A minibinder for a Spirochaetaceae BON domain-containing protein

Target sequence: MARTDYEKMSEQVQKRINEEPGIADPSRISVRTEKAGGLLNRRRVIILEGSISNEAEGERAAEVAQAVLGGSDAVEIENRLVVPLI

Starting binder sequence: DRETLRYLIERPDGDIALLTVVREAPNFFFASYKFKKGGITNRFQYAIIADSIEEAVEIIRKHLEKQGVKVLRKL

Computed backbone of the complex, before any changes:
């Protein structure tokens, strides 16, 4: 998959997160793509970073991302979201 | 050489995970754990204000119990 395809995926995921009513402040969530694995098992990972109100919002954001990817098994999703100050 | 405590926890679905609580600053702690669900890897992190690591652990334990996550034992 070409580099611009991964950038487009991240943009589409971000757009859908920004539209998701179950996320209180989507502006605090960023989406990026990261390379993982070695030459024999290279993968792309969609990374969710930033702040959320609770784990359920983080899980919701990842579900939105998974839906955008259309069940593609070539791209992994990873939540690295922080629940601030409890 | 940061002050750290580790616990086994059980999620509501029965999965076992490792909770790590680390002092990042005199009154600031992170508590985090990893789990997989539906092909998604989750590494959630909680930011905690506390006077001691023991207090930080009690805060995260109470929070996780409200979510149905049991803290099983210290490692």
């Amino acid at each position: 998959m070409a580099r611009t395809d991964y950038e487009k995926m991240s943009e589409q995921v971000q757009k859908r997160i920004n539209e998701e009513p179950g996320i209180a402040d989507p502006s605090r969530i960023s989406v990026r793509t990261e390379k993982a694995g070695g030459l024999l098992n290279r993968r792309r990972v969609i990374i969710l970073e930033g702040s959320i109100s609770n784990e359920a919002e983080g899980e919701r954001a990842a579900e939105v991302a998974q839906a955008v990817l259309g069940g593609s098994d070539a791209v992994e999703i990873e939540n690295r979201l922080v629940v601030p100050l409890i | 050489d940061r002050e750290t405590l580790r616990y086994l926890i059980e999620r509501p679905d029965g999965d076992i995970a490792l909770l790590t609580v680390v002092r990042e600053a005199p009154n600031f702690f992170f508590a985090s754990y990893k789990f997989k669900k539906g092909g998604i890897t989750n590494r959630f992190q909680y930011a905690i204000i506390a006077d001691s690591i023991e207090e930080a652990v009690e805060i995260i334990r109470k929070h996780l119990e409200k979510q149905g996550v049991k803290v099983l034992r210290k490692l």

The target is a BON domain-containing protein from a Spirochaetaceae bacterium, and the sequence shown may be just one domain of it. The site comprises a strand running into the C-terminal tail, from about I77 to I86, and a neighbouring helix bearing E55, E59, A62 and Q66. The 75-residue binder lays its fourth strand along the target's strand and tail, pairing backbone to backbone through T41, R43, Q45 and A47. Binder I40, F44 and Y46 face the target helix, while I59 and H63, on the binder's own helix, meet target I86.

All structures here are models, and every effect on binding is computed from the predicted interface, not measured. Each candidate is made from and compared with the working design, the best so far, which is initially the starting binder.

1. R43H leaves predicted binding about the same. This binder residue sits in the fourth strand and hydrogen bonds through its backbone to target N79. Histidine keeps that bond, as expected of an interaction that does not involve the side chain. The working design retains arginine.

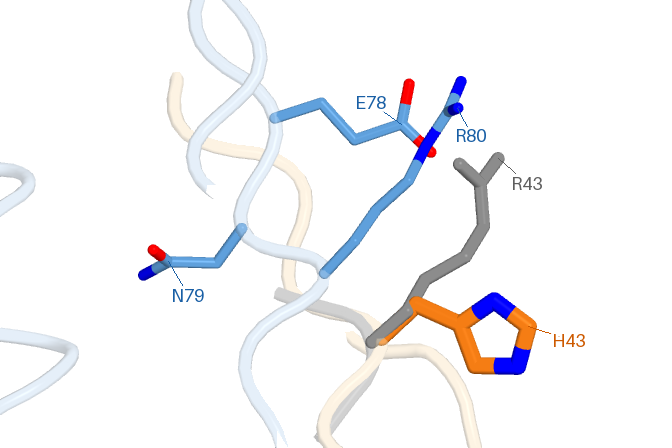
R43H beside target E78, N79 and R80, with the old side chain in gray, the new one in orange and target residues in blue. These views use one predicted model apiece and draw its polar contacts as dashes; some don't hold up in repeat predictions, and the text doesn't count them.

2. With Y46S, predicted affinity is essentially unchanged. The binder's tyrosine hydrogen bonds to target E55 and packs against E55, V83 and I86, whereas the small serine touches only I86. Binder Y33 also loses its bond to target E55, and Q45 its backbone pairing with target L81. Binder H63 now bonds to target E55, however, and F35 meets target E59, which may offset the losses. The mutation is not kept.

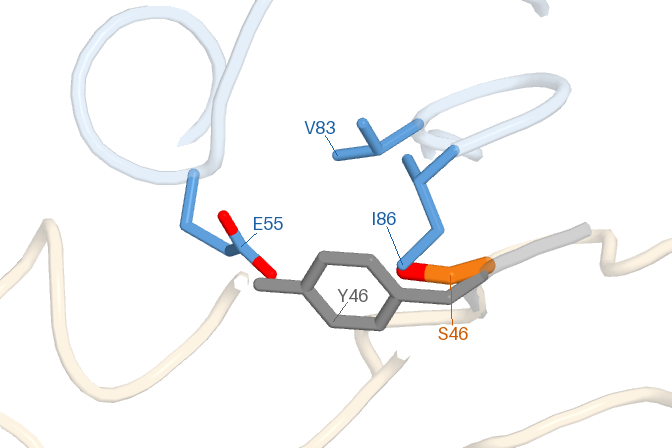
Y46S with target E55, V83 and I86.

3. R43Q+I49L+I59L makes no appreciable difference to the modelled interface. Glutamine preserves the backbone bond to target N79, and leucine at binder position 49 rests on target L85 as isoleucine did. In the binder helix, L59 only grazes target I86. The strand pairing appears to tolerate these exchanges, and none is adopted.

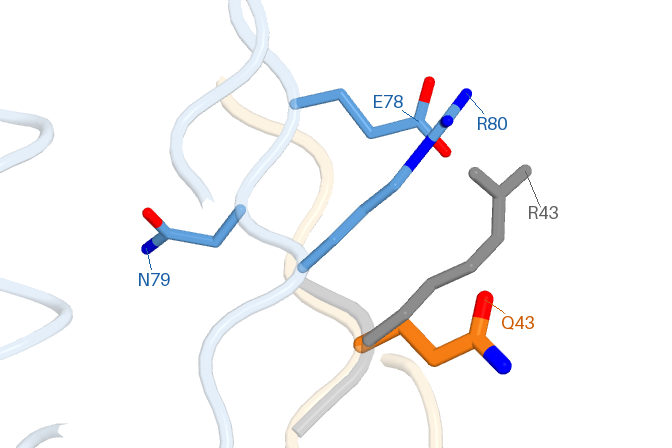
R43Q with target E78, N79 and R80.

4. I49D is a comparable predicted binder. At the end of the binder's fourth strand, isoleucine lies against target L85, and aspartate lies against I86 instead. Charge is usually costly in a buried hydrophobic contact, so its tolerance suggests a fairly exposed position. The working design stays as it is.

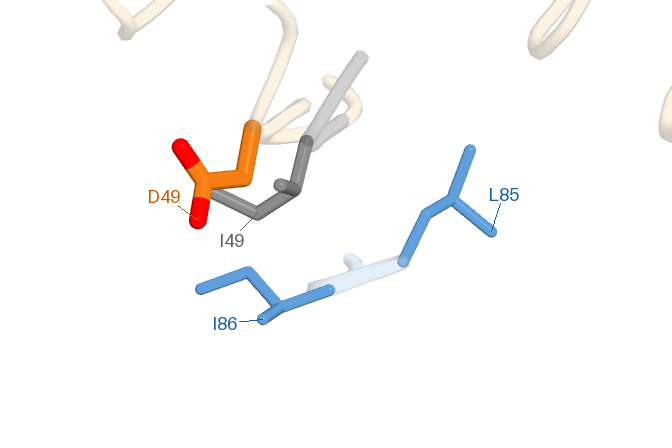
I49D with target L85 and I86.

5. For T41D+N42E+Y46H, predicted binding is much weaker, and the model cannot place the binder with confidence. In the working design, T41 pairs with target I77 and N79, N42 bonds to target N79, and Y46 bonds to target E55. Adding acids near target E78 may be repulsive, and aspartate suits a strand less well than threonine. The separate effects are unknown, and the candidate is discarded.

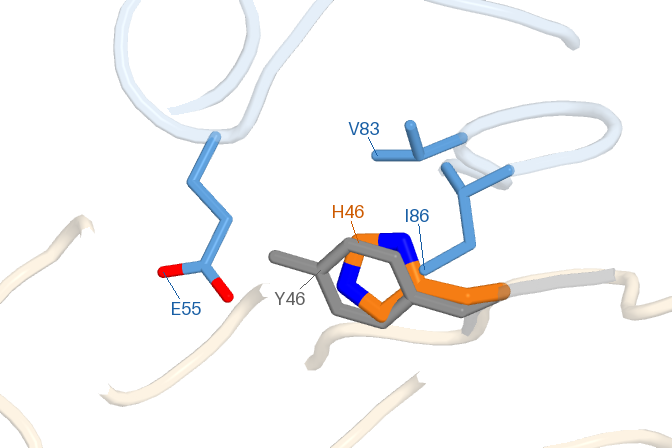
Y46H, laid onto the earlier design's pose, with target E55, V83 and I86.

6. Y46Q is predicted to diminish binding, leaving no reliable docking arrangement. It removes the binder ring that spans target E55, V83 and I86. Ring loss alone is an incomplete explanation, since serine is tolerated here, and the contacts do not reveal why glutamine fares worse. Tyrosine stays.

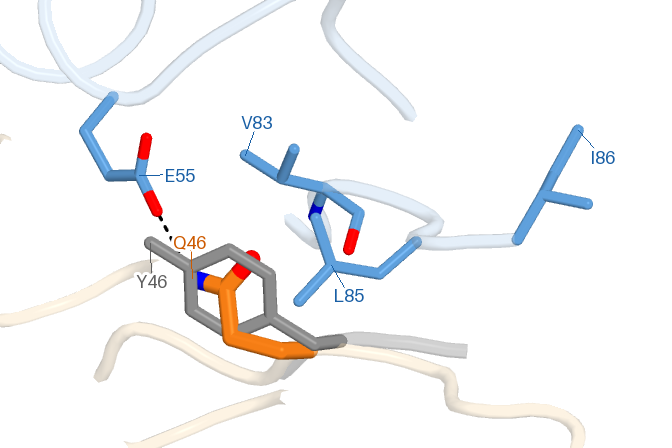
Y46Q with target E55, V83, L85 and I86.

7. With R11N+Q45W+H63F, the modelled interface deteriorates sharply and the binder's position becomes uncertain. Binder R11, in the first strand, had only marginal contact with target E55, while Q45 paired with target L81 and V83, and H63 leaned on target I86. The larger aromatic side chains may crowd the target's tail, but no single mutation can be blamed. All are dropped.

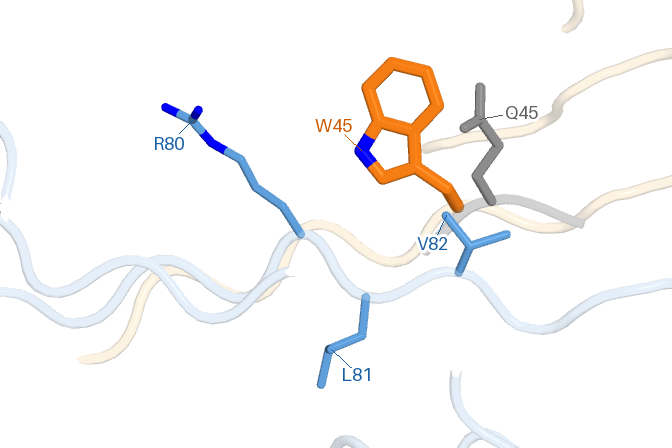
Q45W with target R80, L81 and V82.

8. I59L alone leaves predicted affinity level. As in candidate 3, leucine in the binder helix all but loses the contact that isoleucine makes with target I86. That contact therefore seems to contribute little. The working design is still the starting binder.

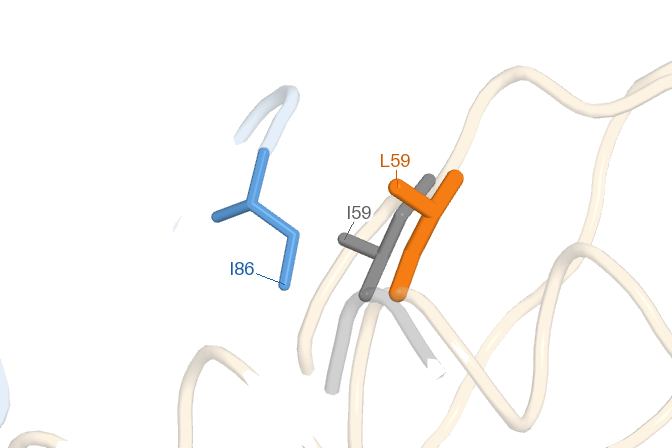
I59L with target I86.

9. F28L+K37N+H63L is a poorer predicted binder, with no dependable model of the complex. Binder F28, in the third strand, scarcely reached target L85, but K37 in the same strand formed a salt bridge with target E59, and H63 packed against target I86. Losing a positive charge opposite the acidic helix is one plausible cause, although it is not tested alone. The set is rejected.

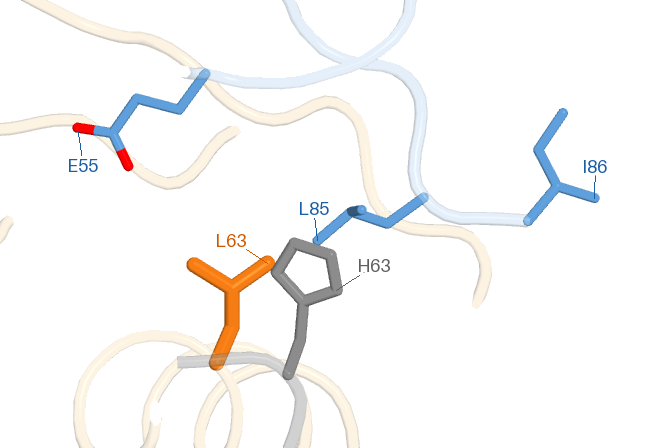
H63L with target E55, L85 and I86.

10. A47E is predicted to boost binding greatly. Alanine in the binder's fourth strand packed against target P84 and L85 and made backbone bonds to V83, L85 and I86. Glutamate keeps the bonds to V83 and L85 and packs against target V82, probably using the nonpolar stem of its side chain. Elsewhere, binder H63 and Q67 gain hydrogen bonds to target E55 as Y33 loses its own, and binder I59 meets target L85. The new residue forms no salt bridge, so the benefit may come from a better seating of the tail and binder helix. A47E enters the working design.

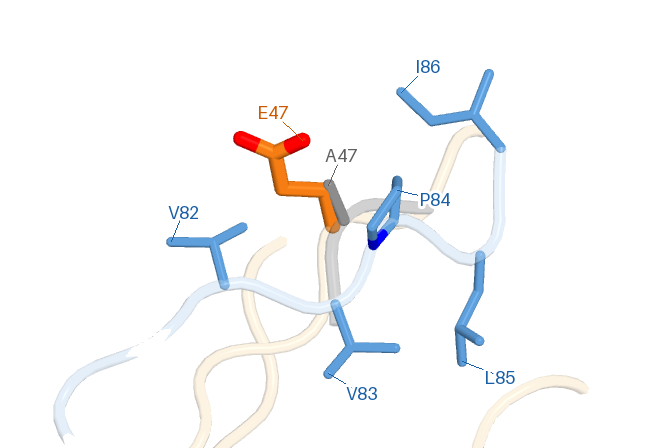
A47E with target V82, V83, P84, L85 and I86.

11. Predicted affinity is far lower for G39K+N42K+E47Q. In the binder loop before the fourth strand, K39 gains a salt bridge with target D73, and Q47 reproduces the glutamate's contacts. However, K42 loses the asparagine's hydrogen bond to target N79, binder R43 loses its backbone pairing with that residue, and I40 leaves target A62. The new ion pair apparently cannot compensate for a loosened strand, though the mutations' shares are unresolved. None is kept.

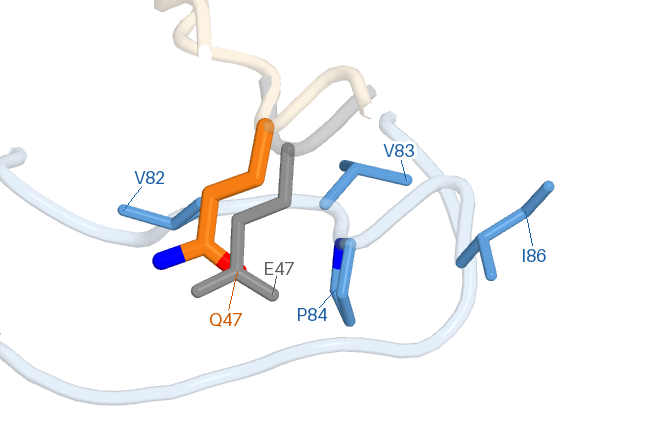
E47Q with target V82, V83, P84 and I86.

12. F44W+Q45M+Y46D gives much weaker predicted binding and no trustworthy placement of the binder. These mutations rewrite the middle of the pairing strand, where F44 nestled among target I52, E55, G58, N79 and L81, Q45 paired with the target backbone, and Y46 bonded to target E55. Tryptophan may be too bulky, and aspartate could repel target E55. The working design is unchanged.

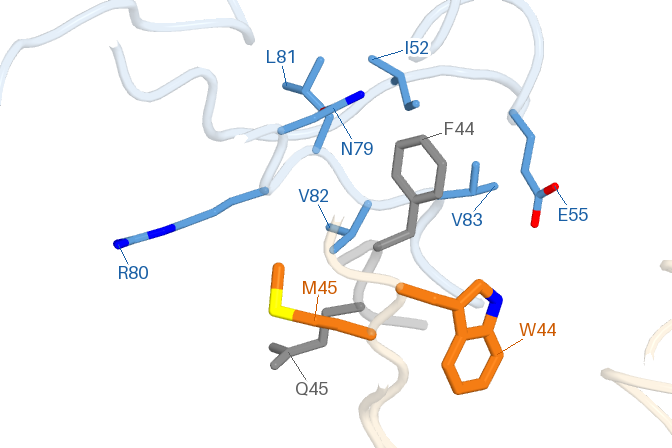
F44W and Q45M with target I52, E55 and N79 through V83.

13. With F44Y, predicted binding is weaker. The binder's ring keeps most of its packing between the target helix and strand, and tyrosine adds hydrogen bonds to target N79 and the backbone of E59. Contact with target I52 is lost, however, and binder I48, I49 and I59 lose their packing on target L85 and I86. Accommodating the hydroxyl may cost more at the tail than its bonds return in this setting. Phenylalanine remains.

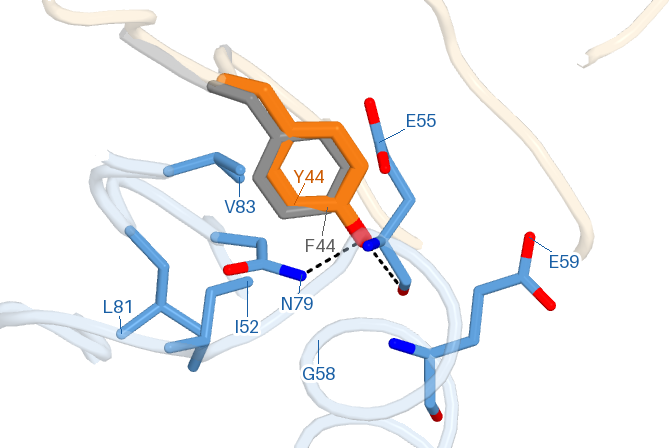
F44Y with target I52, E55, G58, E59, N79, L81 and V83.

14. H63Y lowers predicted affinity. In the working design, this histidine in the binder helix bonds to target E55 and packs against E55 and L85. Tyrosine touches only target I86, and binder Y46 and I48 both lose target L85. Although binder Y33 regains its bond to target E55, the compact histidine seems better suited to linking the acidic helix with the tail. It is retained.

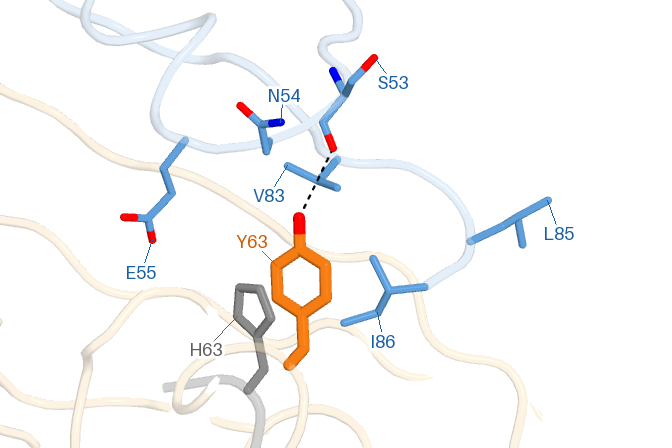
H63Y with target S53, N54, E55, V83, L85 and I86.

15. V22E+F44Y+Q67R is a better predicted binder. Position 22, in the binder's second strand, has no persistent target contact before or after. Y44 now packs against target E55 and E59 and hydrogen bonds to E59, giving up the phenylalanine's contacts with I52, G58, N79 and L81. In the binder helix, R67 replaces the glutamine's hydrogen bond with a salt bridge to target E55. Binder G39 also gains backbone pairing with target I77, while Q45 trades its pairing with target L81 for contacts with R80 and V82. Because F44Y alone is unfavorable, the gain seems to need at least one of its companions, plausibly the arginine opposite the acidic helix. All three join the working design.

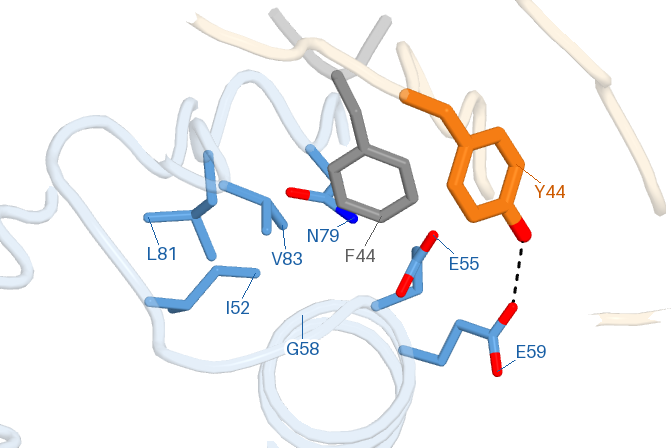
F44Y with target I52, E55, G58, E59, N79, L81 and V83.

16. The modelled interface deteriorates markedly with I40T+E47V+I49M. Binder T40 keeps contact with target A62 and I77 and gains a hydrogen bond to Q66, but brings a polar group to a largely nonpolar patch. V47 retains its backbone bonds while touching target P84 instead of V82, and M49 loses target I86. Binder Y44 also lets go of target E59. Poorer packing at both ends of the strand may be responsible, and the mutations are left behind.

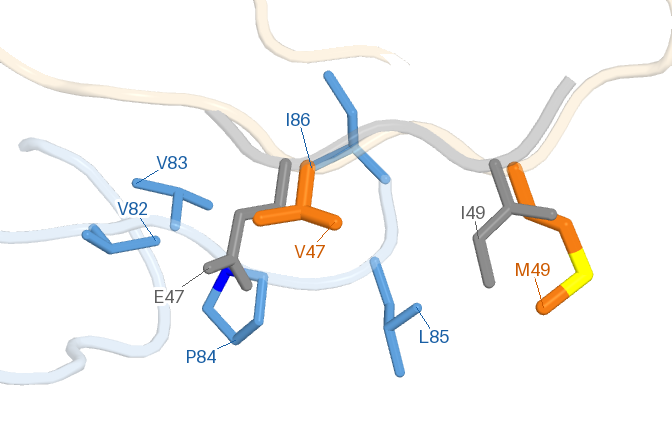
E47V and I49M with target V82, V83, P84, L85 and I86.

17. Y44A+E47R+H63L is a far poorer predicted binder. Without its ring, binder position 44 hardly reaches target E55 and loses E59. R47 adds a backbone bond to target I86 but shifts from V82 to P84, and L63 gives up the histidine's hold on target E55 and L85. Much of the grip on the acidic helix thus disappears at once, a likely reason for the decline. The working design stands.

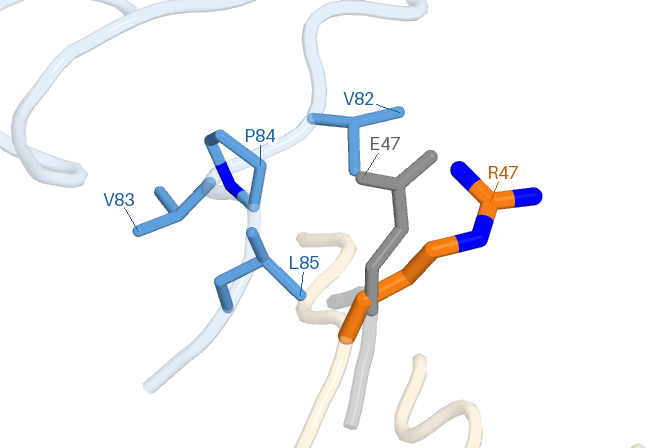
E47R with target V82, V83, P84 and L85.

18. With R43I, predicted binding is stronger. In the working design, binder R43 forms a salt bridge with target E78 but also lies near the like charge of target R80. Isoleucine keeps the packing on E78 and the backbone bond to N79, although binder I59 loses target L85. Relief of repulsion, together with a branched side chain that favors strands, may outweigh the lost salt bridge. Histidine and glutamine bring no gain here, but they are tested in the starting binder, where the arginine shows neither charge interaction. R43I is carried forward.

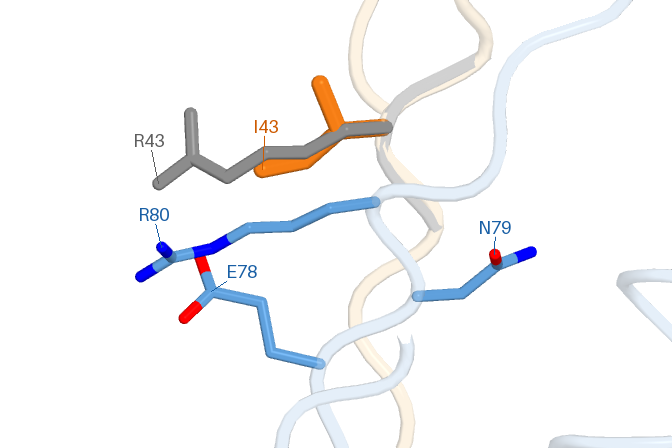
R43I with target E78, N79 and R80.

The best design overall carries V22E+R43I+F44Y+A47E+Q67R. Its predicted binding is much stronger than that of the starting binder, and its interface is modelled with confidence.

Final binder sequence: DRETLRYLIERPDGDIALLTVEREAPNFFFASYKFKKGGITNIYQYEIIADSIEEAVEIIRKHLEKRGVKVLRKL

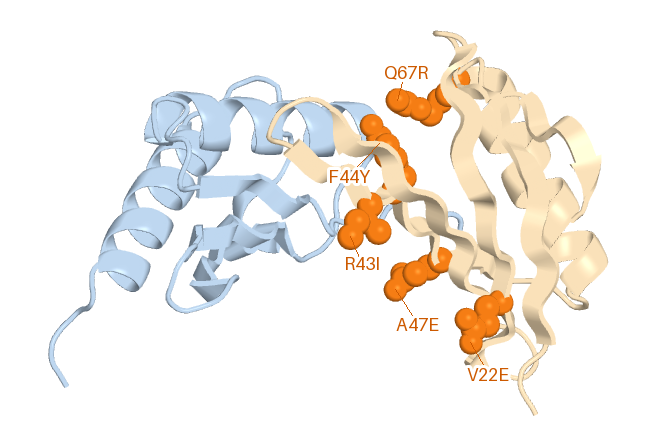
The whole final complex, with the target in pale blue, the binder in pale orange and the side chains that differ from the start as orange spheres.

For this target, the predictions favor a binder strand that pairs with the backbone from I77 to L85, through binder positions 39, 41, 43, 45 and 47. Along it, they favor a nonpolar residue at 40 against target A62 and I77, asparagine at 42 for target N79, and isoleucine over arginine at 43 beside target E78 and R80. Glutamate at 47, reaching target V82, gives the largest predicted gain from a single mutation. Binder positions 49 and 59 appear more forgiving.

Facing the target's E55 and E59, the predictions favor hydrogen bond donors and positive charge: histidine at binder position 63, arginine at 67, which bridges both acids in the final model, and tyrosine at 46, though serine is tolerated there in the starting binder. Position 44 is best served by a ring, with tyrosine favored only in company with V22E and Q67R. The predictions disfavor glutamine at 46 and tyrosine at 63. On the less direct evidence of combined mutations, they also disfavor acids at 41, 42 and 46, very large or very small residues at 44, and new polar contacts gained at the expense of strand pairing or packing on the tail.